The target was the NTF2 fold immunity protein from Microbulbifer.

Target sequence: MTTTIALLLLVSAPSFASECNRELAKEVGIKAIKSKFPNEHKEHKPFAVAADKQFWFVVPAVVGKYSRGGGAPEAVIEKKSCRVVRVSLAK

Starting nanobody, numbered sequentially along the chain: QVQLQESGGGLVQAGGSLRLSCAASGSTLDFPVMGWYRQAPGKQRELVAAIIDDSITIYANSVKGRFTISRDNAANTVYLQMNSLKPEDTAVYYCNVQQLRRGAYFYDYWGQGTQVTVSS

Modelled complex:
């Protein structure tokens, strides 16, 4: 809880980072994919979001036939913390 | 398990309009990607339109400006409004929805197809 610091500034923000919704998870996941796998990020746009009870999954929206070769990226974000717990490529 | 039911196909004169619907039923009805494909005799199945999340739409170049994809999440239904139809739009149209899975990128579910025939 370091929100004490954020509260002392000016707040603060509309929808601050503690709310790990679909939109934030998509942004966080895409940034993580771009950082770790910049080529695959470029090659596999656009991305979509899926979920289970505990995680958000940011993955390519595969539309049409496999339009890109190999290595599609995935980011997994924990809902409770909005922390990226995995960024990987599938074969 | 997901079942898809297309409707709205038929015979129409060139310049006419049709609206296709595809209703999903079953379990786990969250589809980040929904779309329409078509297959004419002797040709490979091709993408017509897709809608990703609720915002990004993708169209084949041959249908841009004439076709509009939309979805109603409360009804678990995806639509294709087809205007200014041409004989080359004649095909079986298939609904497709994708469930994204951890460790597997997607499962595809396909409808049985609905015939669209555009007479010249």
């Amino acid at each position: 809880m370091t929100t004490t610091i954020a509260l002392l500034l000016l707040v603060s923000a509309p929808s601050f980072a503690s709310e790990c919704n679909r939109e934030l998870a998509k942004e966080v996941g895409i940034k993580a994919i771009k950082s770790k796998f910049p080529n695959e990020h470029k090659e596999h746009k656009p991305f979509a979001v899926a979920a289970d009870k505990q995680f958000w999954f940011v993955v390519p929206a595969v539309v049409g036939k496999y339009s890109r070769g190999g290595g599609a990226p995935e980011a997994v974000i924990e809902k409770k913390s909005c922390r990226v717990v995995r960024v990987s490529l599938a074969k | 398990q997901v079942q898809l039911q297309e409707s709205g196909g038929g015979l129409v004169q060139a310049g006419g309009s049709l609206r296709l619907s595809c209703a999903a039923s079953g379990s786990t009805l969250d589809f980040p990607v929904m779309g329409w494909y078509r297959q004419a005799p002797g040709k490979q199945r091709e993408l017509v339109a897709a809608i990703i999340d609720d915002s990004i739409t993708i169209y084949a170049n041959s249908v841009k400006g004439r076709f509009t994809i939309s979805r109603d999440n409360a009804a678990n239904t995806v639509y294709l409004q087809m205007n200014s139809l041409k004989p080359e739009d004649t095909a079986v149209y298939y609904c497709n929805v994708q469930q994204l899975r951890r460790g597997a990128y997607f499962y595809d579910y396909w409808g049985q197809g609905t015939q669209v025939t555009v007479s010249s």

All structures and binding changes described here were computed, not measured.

The first variant made two swaps in the nanobody, Val33 to Leu in CDR1 and Tyr105 to Phe in CDR3. Val33 had rested against target Ala61, while Tyr105 had no steady partner. Computed binding went down sharply from that of the parent, meaning the best design so far. The variant could not be placed reliably on the target. Leucine may have been too long for the space beside Ala61, though neither swap was tested alone.

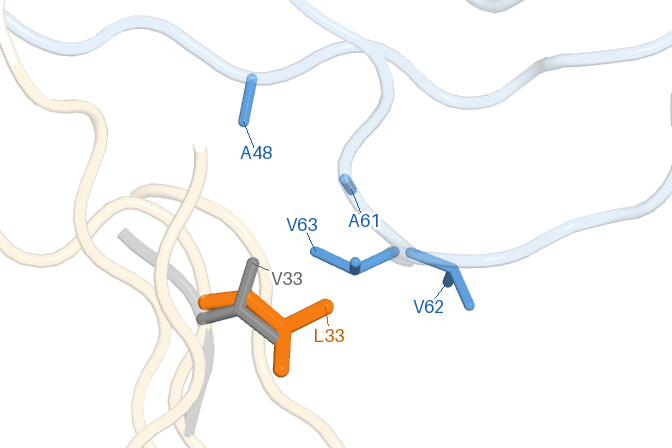
Val33 to Leu near target Ala61, Val62 and Val63, with the old side chain gray, the new one orange and target residues blue. In every panel, a dashed line is a polar contact in that particular model; the text counts only contacts that most of the models share.

Next came Val33 to Tyr, Ile56 to Tyr and Arg101 to Ser. Val33 had touched target Ala61, Ile56 had grazed target Lys26 and Pro46, and Arg101 had just reached target Glu74. The combination was predicted to diminish binding greatly, and no dependable complex emerged. Crowding at position 33 was again one possible cause.

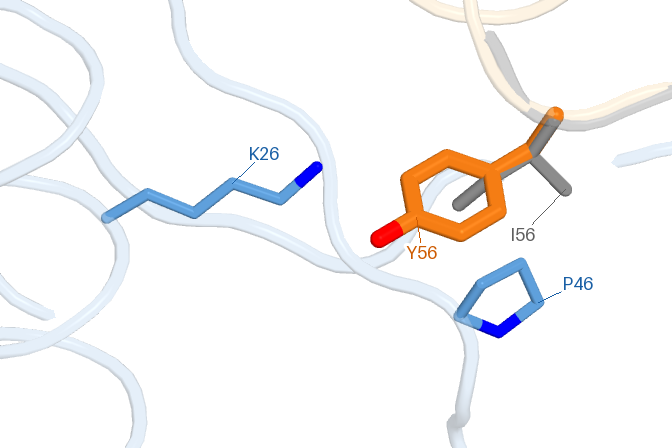
Ile56 to Tyr, overlaid on the parent's pose, beside target Lys26 and Pro46.

Asp53 to Ile, Ile58 to Phe and Tyr105 to Phe were tried together. In CDR2, Asp53 had formed a salt bridge with target Lys26 and touched Ala48, and Ile58 had leaned on target Val63. Tyr105 had no lasting contact. Computed binding went far down, with no clear placement. Isoleucine cannot pair with a lysine's charge, so losing the bridge plausibly contributed.

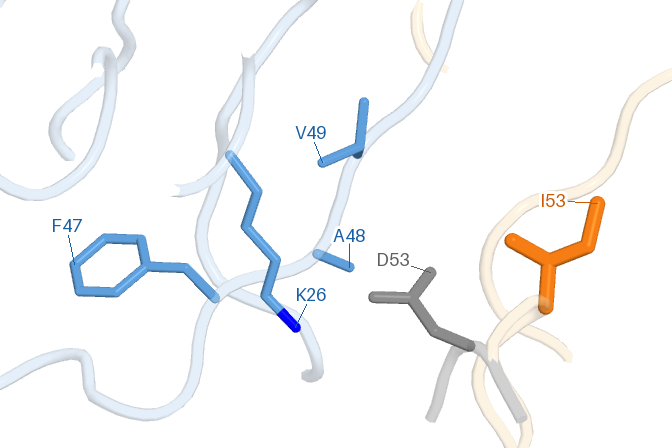
Asp53 to Ile near target Lys26, Ala48 and Val49.

Tyr105 to Arg changed only that unengaged CDR3 residue. Computed binding stayed about level, and the parent was kept. Arginine found no steady partner either, which probably explains why such different chemistry mattered so little.

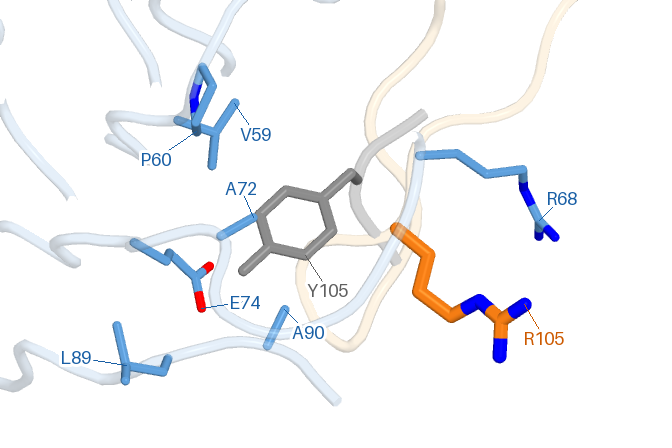
Tyr105 to Arg with target Arg68, Ala72, Glu74 and Ala90.

Another variant combined Asp53 to Gly, Arg102 to Asp and Phe106 to Trp. Asp53 had paired with target Lys26, Arg102 had lain on target Phe57 near the like charge of Arg86, and Phe106 had touched target Val62. These swaps were predicted to diminish binding severely, and the new contacts were uncertain. Any relief of repulsion at position 102 may have been outweighed by the lost salt bridge or the bulkier ring.

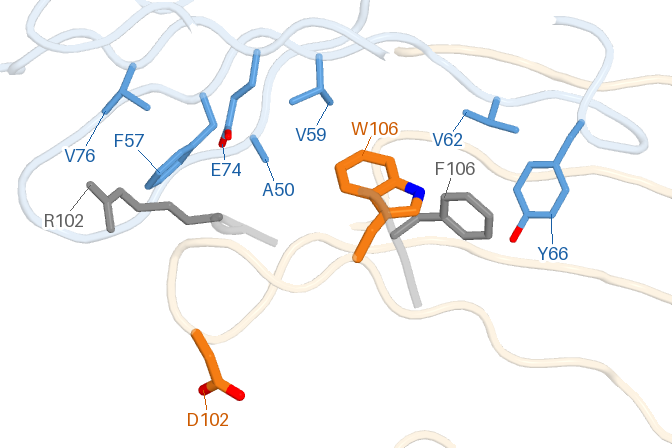
Phe106 to Trp and Arg102 to Asp, overlaid on the parent's pose, with target Phe57, Val59 and Val62.

Asp53 to Trp was paired with Leu100 to Tyr, replacing the partner of target Lys26 and a CDR3 leucine that had covered target Ala48, Ala50 and Val59. Computed binding went down steeply, leaving no trustworthy arrangement. The rings may have fitted poorly, but all the variants at position 53 had also removed its acid, which suggested that the charge mattered.

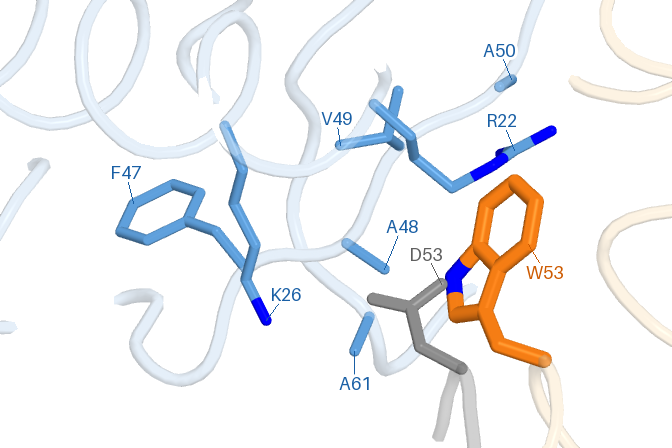
Asp53 to Trp near target Arg22, Lys26, Ala48 and Val49.

Asp30 to Leu came with Ile52 to Ser. Asp30, in CDR1, had made a salt bridge to target Arg22, and Ile52, in CDR2, had nestled among target Pro46, Ala48, Ala61 and Val63. The pair was predicted to diminish binding greatly, and the nanobody's position was unresolved. Either mismatch could have been responsible: a greasy group facing a charge, or a small polar group facing a greasy patch.

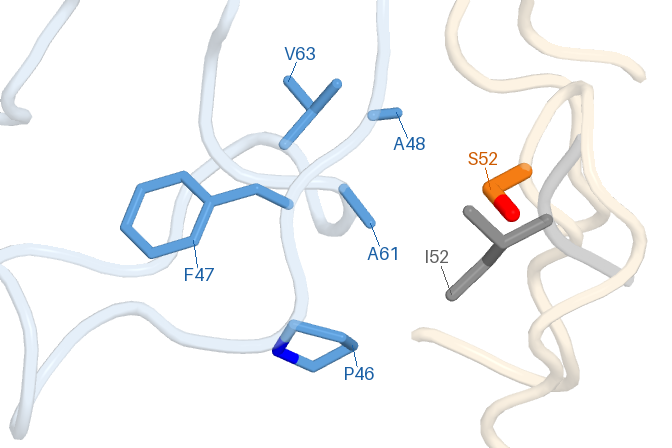
Ile52 to Ser among target Pro46, Ala48, Ala61 and Val63.

The next variant carried Ile52 to Val, Ser55 to Asp and Gln98 to Lys. Ile52 had occupied that same patch, Ser55 in CDR2 had no regular partner, and Gln98 in CDR3 had hydrogen-bonded to the backbone of target Val62. Computed binding went up sharply, and this variant became the parent.

Asp55 formed a new salt bridge with target Lys26, Val52 still touched target Ala48 and Ala61, and Lys98 preserved the backbone bond. Elsewhere, Leu100 took over from Arg102 against target Phe57, and Phe106 reached target Val59 and Ala61. The added acid is an attractive explanation, but the credit cannot be divided among the swaps.

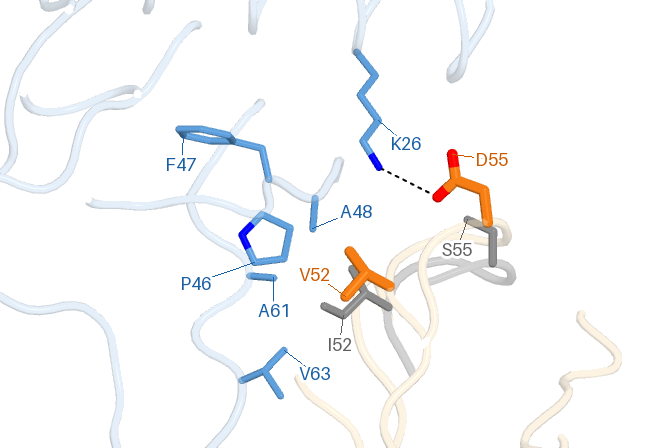
Ile52 to Val and Ser55 to Asp with target Lys26, Ala48 and Ala61.

Pro32 to Ala altered a CDR1 residue that had sat on Val49 and Ala50 in a target strand. This alone was predicted to diminish binding severely, and no reliable complex was found. Proline's ring probably supplied both a close fit and a restraint on the loop's shape.

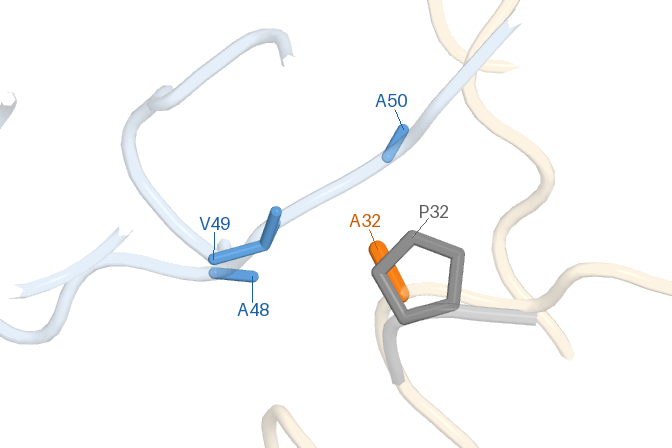
Pro32 to Ala, overlaid on the parent's pose, beside target Ala48, Val49 and Ala50.

Ile58 to Tyr, Lys98 to Phe and Leu100 to Phe followed. On the target, Ile58 had touched Val63, Lys98 had bonded to the Val62 backbone, and Leu100 had met Ala50 and Phe57. Computed binding went far down, without a credible placement. Phenylalanine's side chain cannot donate lysine's hydrogen bond, and the added rings may have crowded the interface.

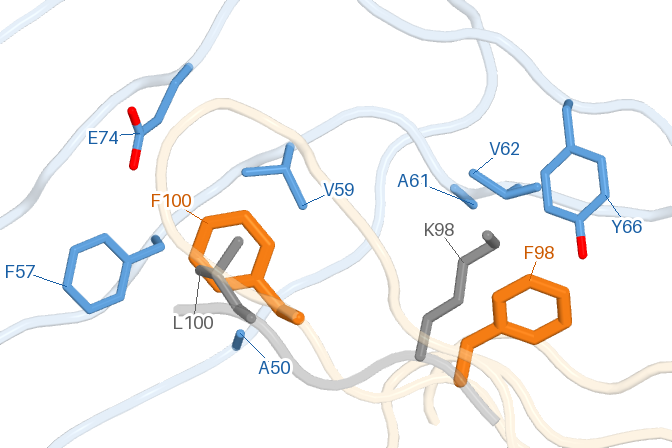
Leu100 to Phe and Lys98 to Phe with target Ala50, Phe57 and Val62.

Asp30 to Pro, Pro32 to Leu and Tyr105 to Phe were then combined. Asp30 had held target Arg22 and the backbone of Ala51, Pro32 had touched target Val49 and Ala50, and Tyr105 had brushed target Arg68. The set was predicted to diminish binding greatly. The nanobody sat differently, with Pro30 disengaged, Leu32 touching only target Ala50, and Phe105 grazing target Glu74. Losing the CDR1 anchors likely contributed to the move.

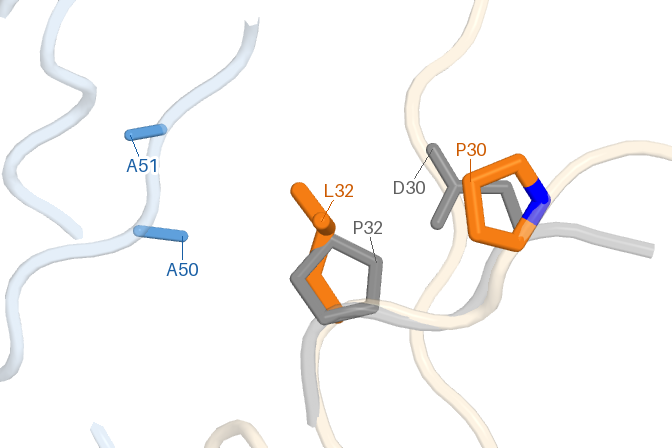
Pro32 to Leu and Asp30 to Pro near target Ala50 and Ala51, with the parent overlaid on the new pose.

Leu100 to Arg replaced the side chain lying against target Ala50 and Phe57. The swap was predicted to boost binding and was carried forward. Arg100 kept those contacts and added a salt bridge to target Glu74, while binder Ala104 met target Val59. Arginine's long hydrocarbon stem apparently did leucine's job, and its charged tip seemed to gain more from Glu74 than it lost by approaching target Arg86.

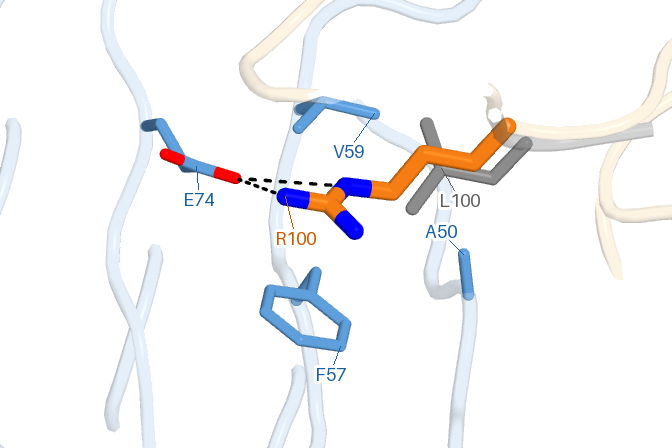
Leu100 to Arg with target Ala50, Phe57, Val59 and Glu74.

Pro32 to Trp put a large ring where proline had met target Val49 and Ala50. Computed binding went down heavily, and no convincing arrangement appeared. Since small alanine had also fared badly, proline's particular shape seemed to matter more than size alone.

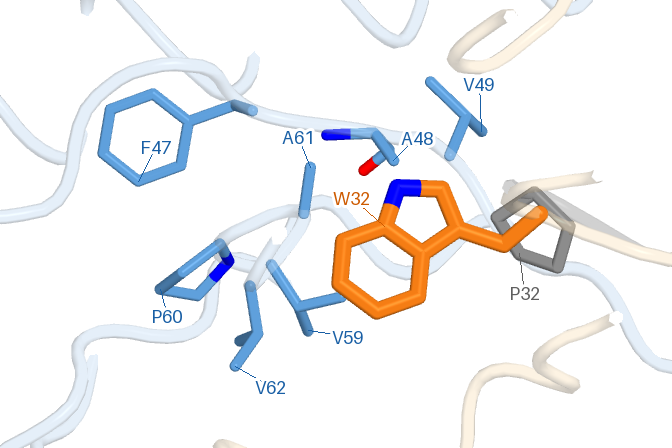
Pro32 to Trp, overlaid on the parent's pose, near target Ala48, Val49 and Val59.

Pro32 to Phe was joined by Ile58 to Phe and Phe106 to Leu. On the target, Pro32 had touched Val49 and Ala50, Ile58 had touched Val63, and Phe106 had covered Val59 and Ala61 while making a backbone hydrogen bond to Ser67. Together they were predicted to diminish binding greatly.

The nanobody shifted. Phe32 also reached target Ala48 and Val59, Phe58 stayed on Val63, and Asp53 gained a bridge to target Arg22. However, Leu106 had no steady contact, and binder Asp30, Val33 and Val52 lost their holds on target Ala51, Ala61 and Ala48, respectively. A bulky group may thus gain contacts of its own while displacing its neighbours.

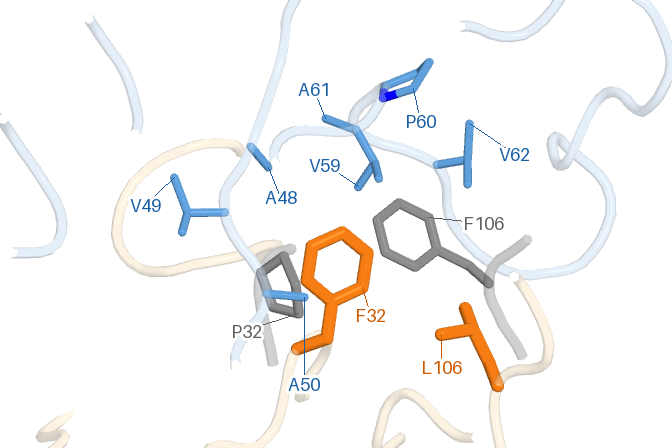
Pro32 to Phe and Phe106 to Leu with target Val49, Ala50, Val59 and Ala61.

Thr28 to Ser was paired with Phe106 to Leu. Thr28, in CDR1, had no steady partner, whereas Phe106 had engaged target Val59, Ala61 and Ser67. Computed binding went up, making this the new parent.

Ser28 remained free, and Leu106 kept target Val59 and Ala61 without the Ser67 bond. Binder Tyr105 gained target Ala90 as Ala104 left Val59. The smaller leucine may have let CDR3 resettle, although the contacts did not clearly explain the gain. The result also suggested that the previous variant had suffered from its other swaps.

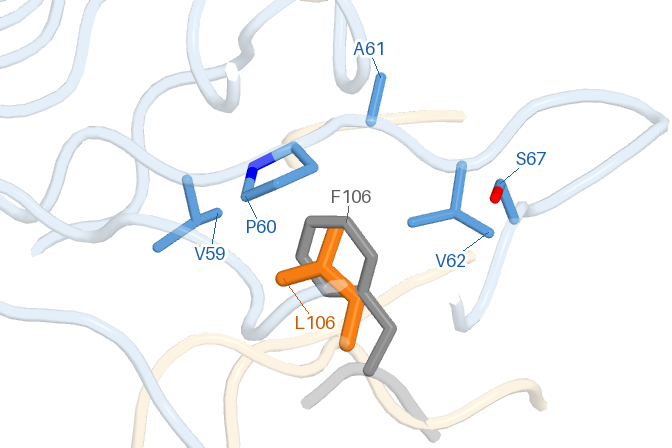
Phe106 to Leu near target Val59, Ala61 and Ser67.

Arg100 to His and Leu106 to Asn came together. Arg100 had bridged to target Glu74 while touching Ala50 and Phe57, and Leu106 had rested on target Val59 and Ala61. Computed binding went down steeply. His100 kept the packing but offered Glu74 only a hydrogen bond, and Asn106 traded its nonpolar contacts for a bond to the backbone of target Pro60. Binder Asp53 and Ala104 also lost packing against target Lys26 and Ala72, respectively. The new hydrogen bonds were probably poor substitutes for a charge pair and hydrophobic contact.

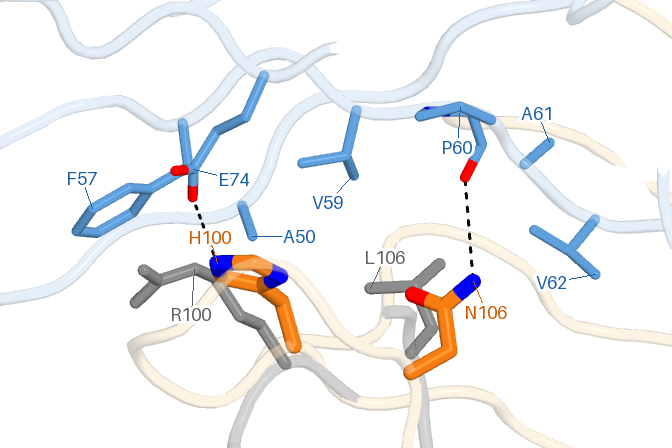
Arg100 to His and Leu106 to Asn with target Phe57, Val59, Pro60 and Glu74.

Gly103 to Trp enlarged a CDR3 residue that had only skimmed target Val59 and Glu74. Predicted binding was essentially unchanged, so the parent stayed. Trp103 hydrogen-bonded to target Glu74 and spread over it, Arg86, Ser88, Leu89 and Ala90, and binder Ala104 added a backbone bond to Glu74. These contacts did not explain the flat result, though losing glycine's flexibility may have offset them.

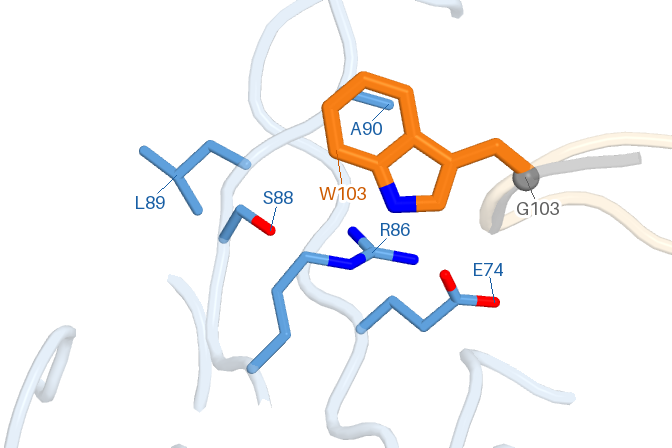
Gly103 to Trp with target Glu74, Arg86, Ser88, Leu89 and Ala90.

The best design overall carried Thr28 to Ser, Ile52 to Val, Ser55 to Asp, Gln98 to Lys, Leu100 to Arg and Phe106 to Leu. Its computed binding was far above that of the start, and its interface was modelled with confidence.

Final nanobody: QVQLQESGGGLVQAGGSLRLSCAASGSSLDFPVMGWYRQAPGKQRELVAAIVDDDITIYANSVKGRFTISRDNAANTVYLQMNSLKPEDTAVYYCNVKQRRRGAYLYDYWGQGTQVTVSS

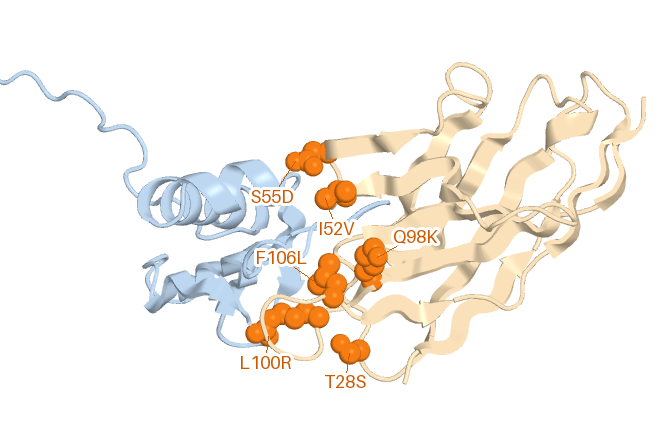
The final complex, with the target pale blue, the binder pale orange and side chains that differ from the start as orange spheres.

The predictions favored a binder that covered the target's nonpolar strands and adjoining loop with modestly sized side chains and paired with the charges around them. On the charged side, that meant acids at binder position 30 for target Arg22 and at 53 and 55 for target Lys26. It also meant arginine at 100, the only gain traced to a single swap, to lie on target Ala50 and Phe57 and reach Glu74.

For fit, they favored proline at 32 against target Val49 and Ala50, valines at 33 and 52 by target Ala61, and binder Leu47, Ala50 and Ile58 around target Val63. In CDR3, the preferred design had a hydrogen-bond donor at 98 for the backbone of target Val62, Ala104 and Tyr105 by target Ala72, and a hydrophobic residue such as leucine at 106 over target Val59 and Ala61.

The predictions argued most directly against replacing Pro32. Less certainly, because those swaps came in groups, they disfavored removing the acids at 30 and 53, making 52 or 106 polar, enlarging 33, and placing aromatic rings at 58, 98 or 100.